# Exploring a minibinder interface with a DUF6916 protein

The target is a DUF6916 domain-containing protein from Gammaproteobacteria.

Target sequence: MPDLSTLTQEQFEACLMQPFQIDLGDDGPLELLLTEANKRGSFDPGFQKRHPFSLIFRGPMEPILPQMTYTLRHAELGELGIFLVPVGPDQAGMCYEAAFT

Starting minibinder: SLRALADLNLYLPLSFIKGEDPEVDEDNPDVRVALAAIEGDLDGLDVDVEVRETDQFTTYYVTIRRN

Backbone model:
Amino acid sequence: MPDLSTLTQEQFEACLMQPFQIDLGDDGPLELLLTEANKRGSFDPGFQKRHPFSLIFRGPMEPILPQMTYTLRHAELGELGIFLVPVGPDQAGMCYEAAFT
Amino acid sequence: SLRALADLNLYLPLSFIKGEDPEVDEDNPDVRVALAAIEGDLDGLDVDVEVRETDQFTTYYVTIRRN
Repeated sequence: MPDLSTLTQEQFEACLMQPFQIDLGDDGPLELLLTEANKRGSFDPGFQKRHPFSLIFRGPMEPILPQMTYTLRHAELGELGIFLVPVGPDQAGMCYEAAFT
Repeated sequence: SLRALADLNLYLPLSFIKGEDPEVDEDNPDVRVALAAIEGDLDGLDVDVEVRETDQFTTYYVTIRRN
């Protein structure tokens, strides 16, 4: 499983609109689309390795995933342990935010 | 990061379902820090908490910066 602290916003931007899968066991896989990658806060290179960013994933309106760490699988990035926070629906699905500080 | 102070730089949203008791993973250290920031318990840090409301969620966007 790749170390999240070494992934860059640009690596995720290359994966925009691509599917990530969450294995929910008996409930089967759930597909999320990566729809946004946004810079957040400020960047001080004396103290920070990378500019903080967040990702927006969009999934189905139901089920709503509770905020916790999930294993997301992506064809190129492999398996990532990502803390997902539901931030509410848009017109197409339920959106989740993942922060990378 | 090789700089220990970078561990206190945080951006984290937390969402809570309206009308229910909050449920969070308090084993996650970033979640514990963000909860402390929401409750006003982080003296001496540069803390910003922004609140956004949807029909289903109250979402707290927590930013903590080093001085």

Every structure and every effect on binding described here comes from computation, not from an experiment.

## The first helix and first strand

What happens when the starting design, our first reference, receives the substitutions S1T and R3W?

Prediction: The variant ranks about the same, so the reference stays. Binder Ser1, in a loop, and Arg3, in the first helix, have no stable contact with the target. Neither do their replacements, so even a large tryptophan seems to add nothing here.

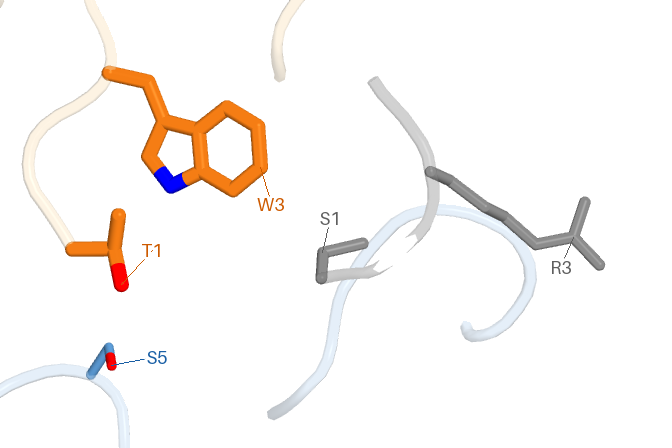
S1T and R3W with target Ser5, the old binder overlaid on the new pose; old side chains are gray, new ones orange and target residues blue. Only one of the repeated predictions is pictured each time, with dashes for its possible hydrogen bonds; the discussion ignores those that don't recur across predictions.

How does Y11A in the first strand fare with V24R in a loop?

Prediction: It ranks far worse and is dropped. Binder Tyr11 lies against target Arg40 and Ala99, hydrogen-bonds to Glu97 and makes a backbone hydrogen bond to Thr101. Binder Val24 only grazes target Gln67. The variant cannot be placed reliably, and losing tyrosine's ring and hydroxyl is the likelier cause, though the arginine may contribute.

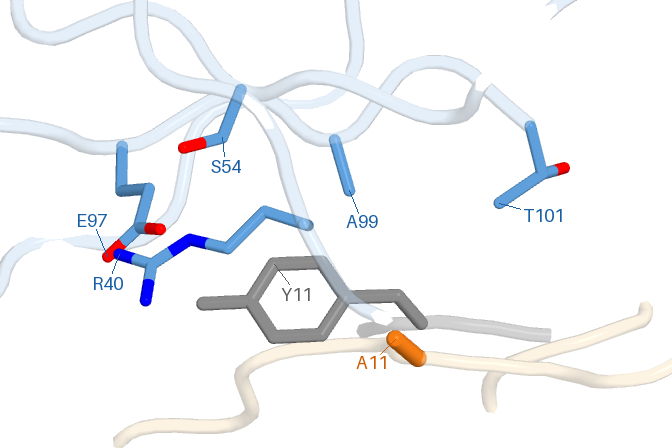
Y11A with target Arg40, Ser54, Glu97, Ala99 and Thr101.

## Across the first and third strands

What comes of L14F in the first strand and Y61F in the third?

Prediction: The predicted effect is negative, and the reference stands. Binder Leu14 rests on target Phe83, whereas Phe14 meets Gln67 instead. Binder position 61 goes from brushing target Val87 and Glu97 to sitting firmly against Val87. Trading a hydrophobic partner for a polar one at position 14 may outweigh that gain.

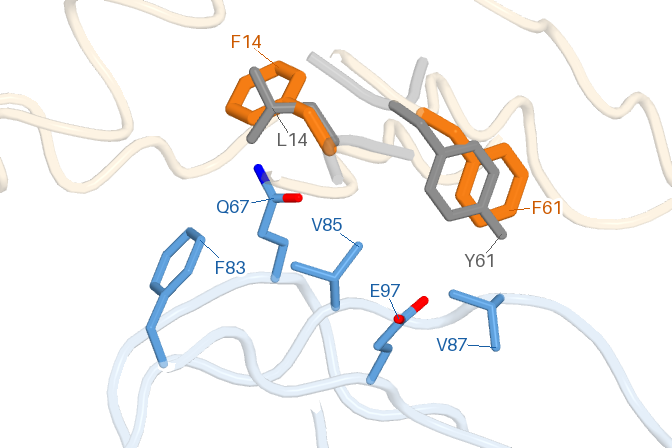
L14F and Y61F with target Gln67, Phe83, Val85, Val87 and Glu97.

What if A6L in the first helix accompanies F57H in the third strand?

Prediction: This pair ranks worse and is not kept. Binder position 6 has no lasting contact either way. Binder Phe57 spans target Ile64, Pro86, Gly88 and Met94, but histidine retains only Pro86. A smaller, more polar ring probably suits this largely nonpolar patch less well.

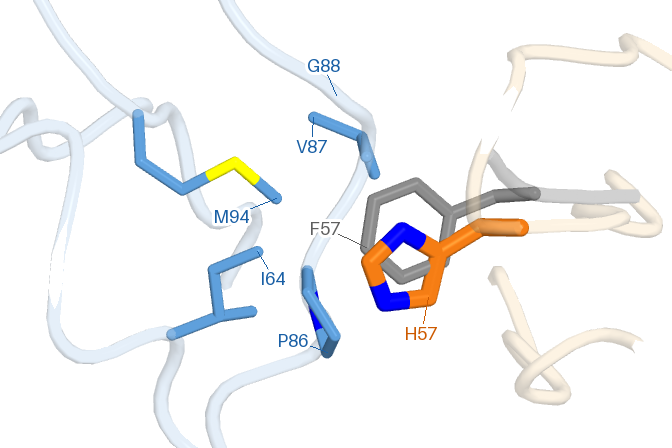
F57H with target Ile64, Pro86, Val87, Gly88 and Met94.

How do the first-strand neighbors L10S and Y11K perform together?

Prediction: They rank worse, leaving the reference in place. Binder Ser10 engages target Thr101 more than leucine does, but binder Lys11 only skims Ala99 and Thr101, giving up tyrosine's packing and hydrogen bonds. Elsewhere, binder Tyr61 gains a hydrogen bond to target Glu97, and binder Asn9 loses target Gln48. Lysine could in principle pair with Glu97, yet no such salt bridge appears.

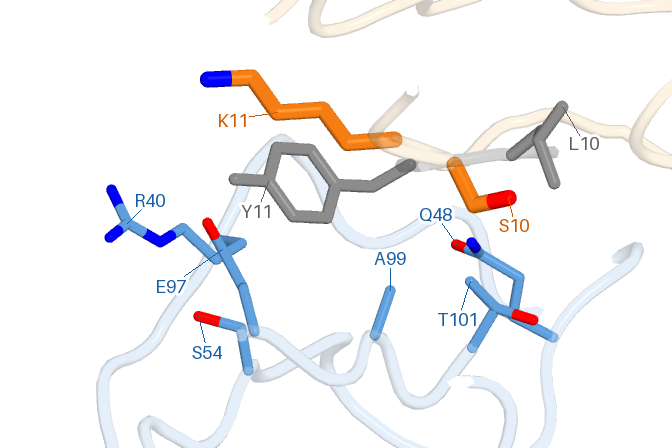
Y11K and L10S with target Arg40, Gln48, Ser54, Glu97, Ala99 and Thr101.

What do F57N and R65S do in the third strand?

Prediction: Their predicted effect is negative, so neither stays. Binder Asn57 hydrogen-bonds to the backbone of target Pro86 but loses phenylalanine's broad nonpolar contact. Binder position 65 grazes target Ser42 before and after, while binder Asn9 gains a hydrogen bond to target Gln48. As with histidine, polarity at position 57 seems a poor exchange for covering the patch.

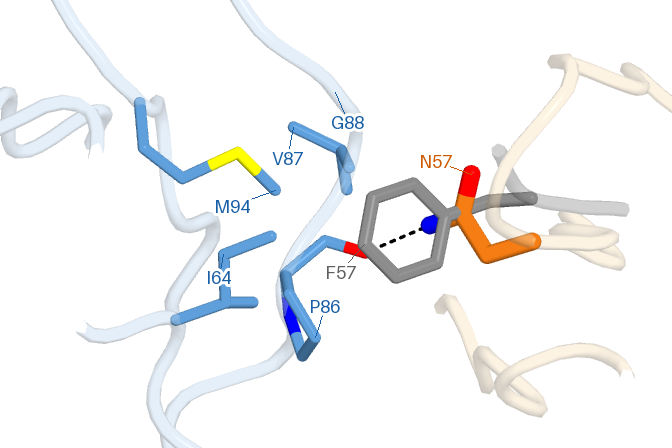
F57N with target Ile64, Pro86, Val87, Gly88 and Met94.

What follows when Y11K is paired with S15T, farther along the first strand?

Prediction: The design ranks far worse and is set aside. Binder Ser15 makes a backbone hydrogen bond to target Gln67, nestles against Pro86 and hydrogen-bonds to that proline's backbone. The variant has no dependable pose to inspect. Threonine's extra methyl group might crowd this spot, compounding the loss of binder Tyr11.

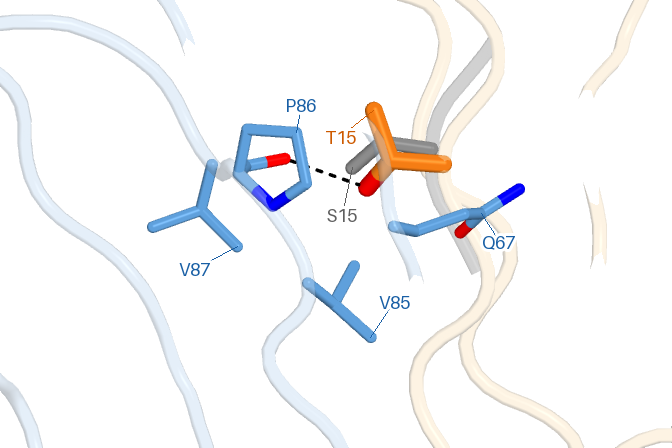
S15T with target Gln67, Val85, Pro86 and Val87.

And Y11K with the loop substitution Q56S?

Prediction: The predicted effect is strongly negative, and the reference holds. Binder Gln56 makes only glancing contact with target Ile64, Pro89 and Met94, so the loss of binder Tyr11 is the more obvious suspect. With no trustworthy pose, the contacts cannot explain why this pairing falls further than Y11K with L10S.

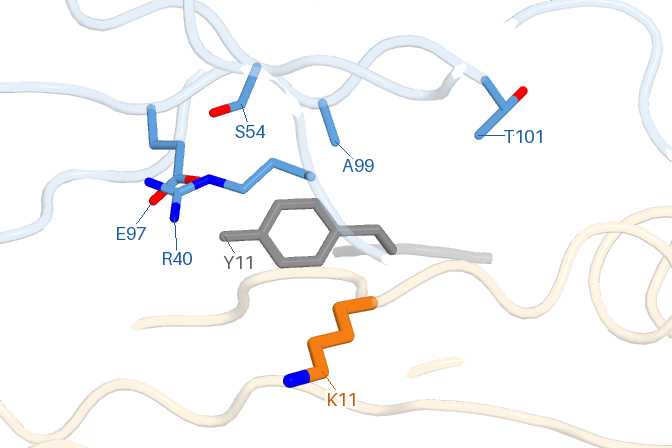
Y11K with target Arg40, Ser54, Glu97, Ala99 and Thr101.

## The loops and the strand facing target Glu97

Where does L2S in the first helix, with Q56L in a loop, leave the design?

Prediction: It ranks far better and becomes the reference, carrying both substitutions forward. Binder position 2 has no settled target contact in either form. Binder Leu56 replaces glutamine's faint contacts with firm packing against target Pro89. Matching leucine to proline's nonpolar ring is a plausible reason, although this step does not separate the two substitutions.

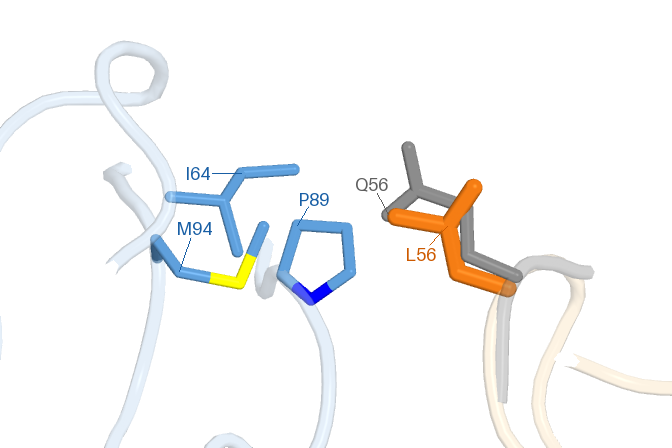
Q56L with target Ile64, Pro89 and Met94.

What is the effect of P13D in the first strand plus E23L in a loop?

Prediction: The pair ranks far worse than the new reference and is discarded. Like Pro13, binder Asp13 sits against target Val85 and Glu97, but it brings a negative charge close to that glutamate. Binder Leu23 brushes target Pro66 as well as the Gln67 that Glu23 grazes. Charge repulsion probably dominates, even though binder Phe57 gains contact with target Val87 and Met94.

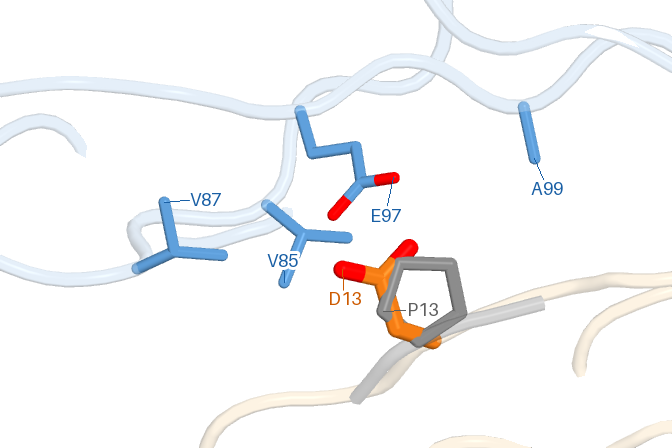
P13D with target Val85, Val87, Glu97 and Ala99.

How does the first strand respond to Y11F and S15E?

Prediction: A large negative effect is predicted, so the reference is unchanged. In the reference, binder Tyr11 hydrogen-bonds to target Arg40 as well as Glu97. Phenylalanine keeps the ring but lacks the hydroxyl, while glutamate puts bulk and charge where binder Ser15 meets target Pro86. Either could explain why no convincing complex emerges.

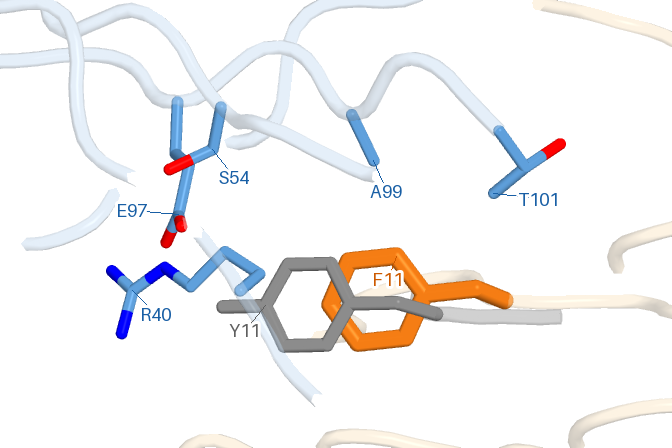
Y11F with target Arg40, Ser54, Glu97, Ala99 and Thr101.

What about P13K and F16S in the same strand?

Prediction: This variant ranks far worse and goes no further. Its position on the target is uncertain. Binder Phe16 only skims target Gln67, whereas binder Pro13 fits against Val85 and Glu97. Lysine's charge looks complementary to Glu97, but proline's compact shape and constrained backbone may matter more. Removing Phe16 could also hurt.

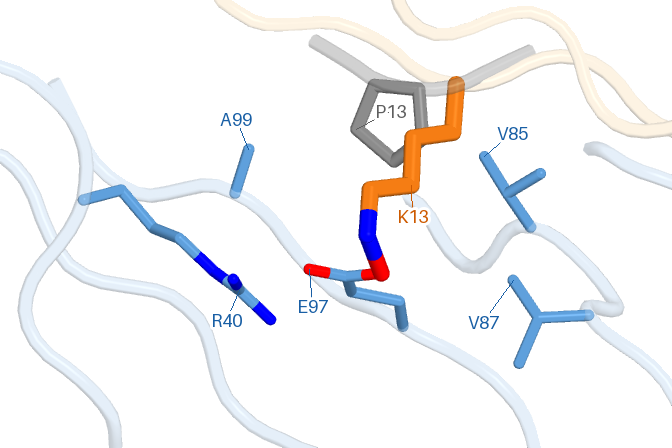
P13K with target Arg40, Val85, Val87, Glu97 and Ala99.

## Around target Phe83 and Phe47

What results from L12Q in the first strand and V33I in the second helix?

Prediction: The predicted effect is positive, and both substitutions join the reference. Binder Leu12 leans on target Phe83, while Gln12 only brushes Phe83, Val85 and Ala99. Binder position 33 makes no consistent contact before or after. Binder Val24 now settles against Phe83, so a rearrangement around that ring may help, but neither substitution can be credited alone.

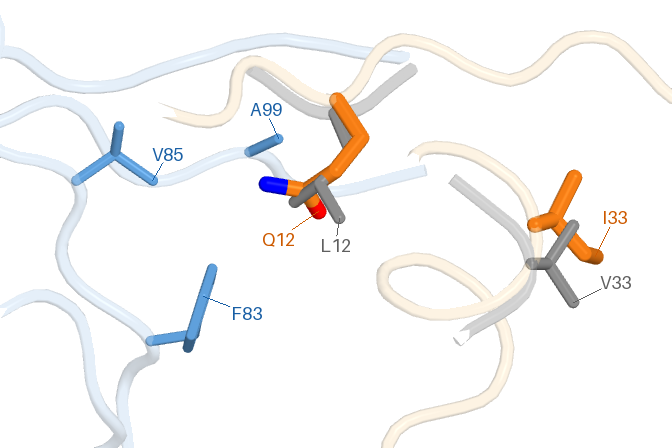
L12Q and V33I with target Phe83, Val85 and Ala99.

How do D7L in the first helix and F16W in the first strand compare with this reference?

Prediction: The ranking is essentially unchanged, and neither is adopted. Binder Asp7 rests against target Phe47, a contact leucine loses, and binder Trp16 grazes target Gln67 just as phenylalanine does. Binder Phe57 gains target Gly88 while binder Pro13 loses target Val85. These shifts may be minor or may offset one another.

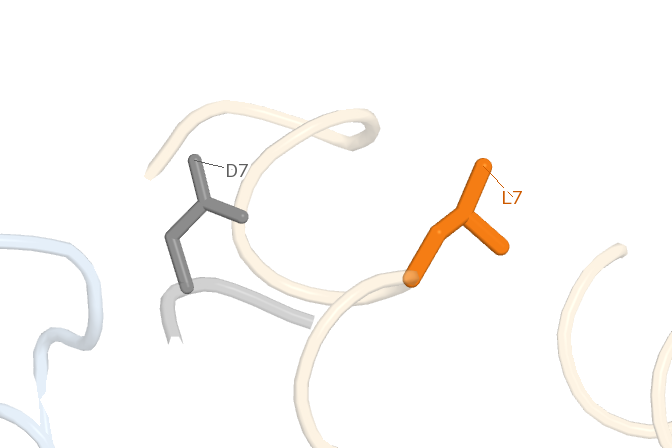
D7L, with the old binder overlaid on the new pose and no target residue near enough to draw.

## The first strand between target Arg40 and Phe83

What happens with two amide side chains, from Y11Q and L14N?

Prediction: The design ranks far worse and is rejected. In the reference, binder Tyr11 contacts target Arg40, Ser54, Glu97 and Ala99, with a hydrogen bond to Glu97, and binder Leu14 meets target Phe83. The variant yields no reliable pose. Amides can form hydrogen bonds, but probably cannot replace the aromatic and hydrophobic surfaces removed.

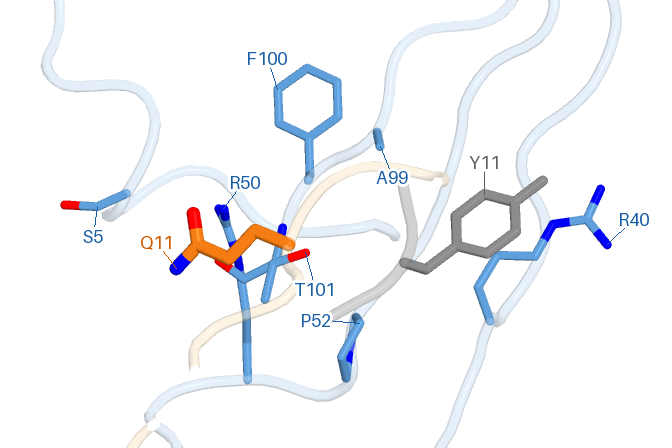
Y11Q, overlaid on the earlier design's pose, with target Ser5, Arg40, Arg50, Pro52, Ala99, Phe100 and Thr101.

What about two positive charges, from Y11K and P13R?

Prediction: The predicted effect is strongly negative, so the reference remains. Binder Tyr11 and Pro13 both contact target Glu97, yet offering that acid two basic partners leaves the complex poorly defined. Long, flexible side chains may lose the fit of the rings, and target Arg40 could repel them.

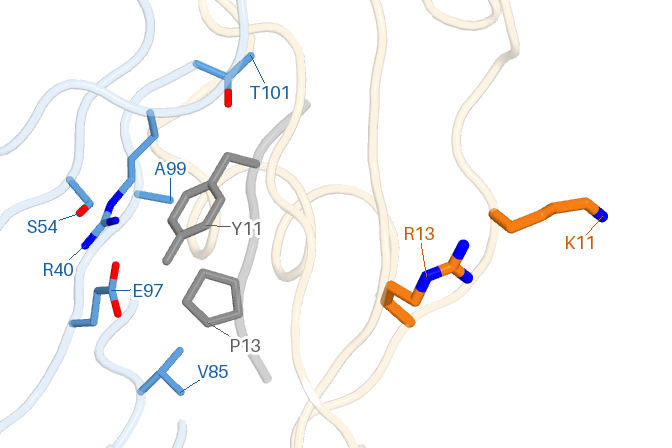
Y11K and P13R, overlaid on the earlier design's pose, with target Arg40, Ser54, Val85, Glu97, Ala99 and Thr101.

How does Y11K fare alongside L14S?

Prediction: It ranks far worse and is not retained. This step removes both the binder's tyrosine beside target Glu97 and its leucine against target Phe83. No clear binding arrangement is predicted, plausibly because the strand loses two supports at once.

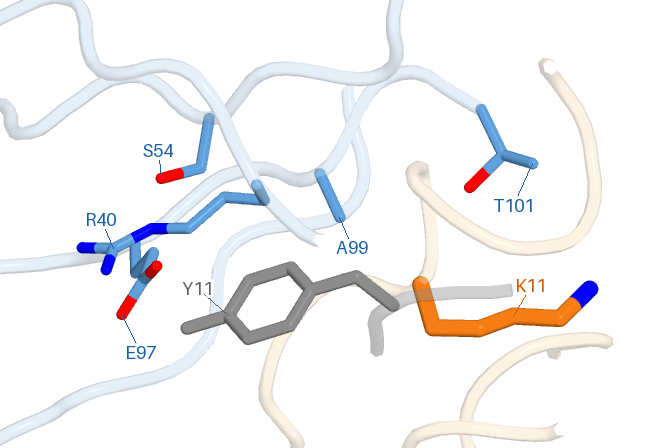
Y11K, overlaid on the earlier design's pose, with target Arg40, Ser54, Glu97, Ala99 and Thr101.

## What this target wants from a binder

The best design carries L2S, L12Q, V33I and Q56L. It ranks far better than the start, and its interface is predicted with confidence.

Final sequence: SSRALADLNLYQPLSFIKGEDPEVDEDNPDVRIALAAIEGDLDGLDVDVEVRETDLFTTYYVTIRRN

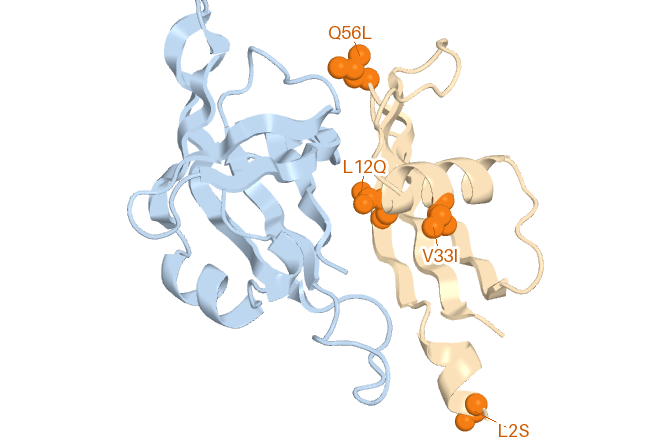
The whole final complex, with the target pale blue, the binder pale orange and side chains that differ from the start as orange spheres.

The predictions favor a binder whose first strand carries the core of the interface: tyrosine at 11 to lie against target Arg40 and Ala99 and hydrogen-bond to Glu97, compact proline at 13 against Val85 and Glu97, leucine at 14 on Phe83, and small serine at 15 bonding with Gln67 and the Pro86 backbone.

They also favor nonpolar cover nearby, with binder Phe57 over target Ile64, Pro86 and Met94, and binder Val24 and Val31 around target Phe83. Binder Leu56 arrives with the largest gain, though its packing against target Pro89 is not among the final design's main contacts. Binder Asn9, Glu26 and Arg65 add hydrogen bonds to target Gln48, Thr69 and Ser42, respectively.

The predictions argue against replacing binder Tyr11, placing either charge at 13, exchanging Leu14 for an aromatic or polar residue, enlarging Ser15, or making position 57 polar. Because every step changes two residues, these preferences are inferences. Together, they suggest preserving close packing rather than trading it for an extra charge or hydrogen bond.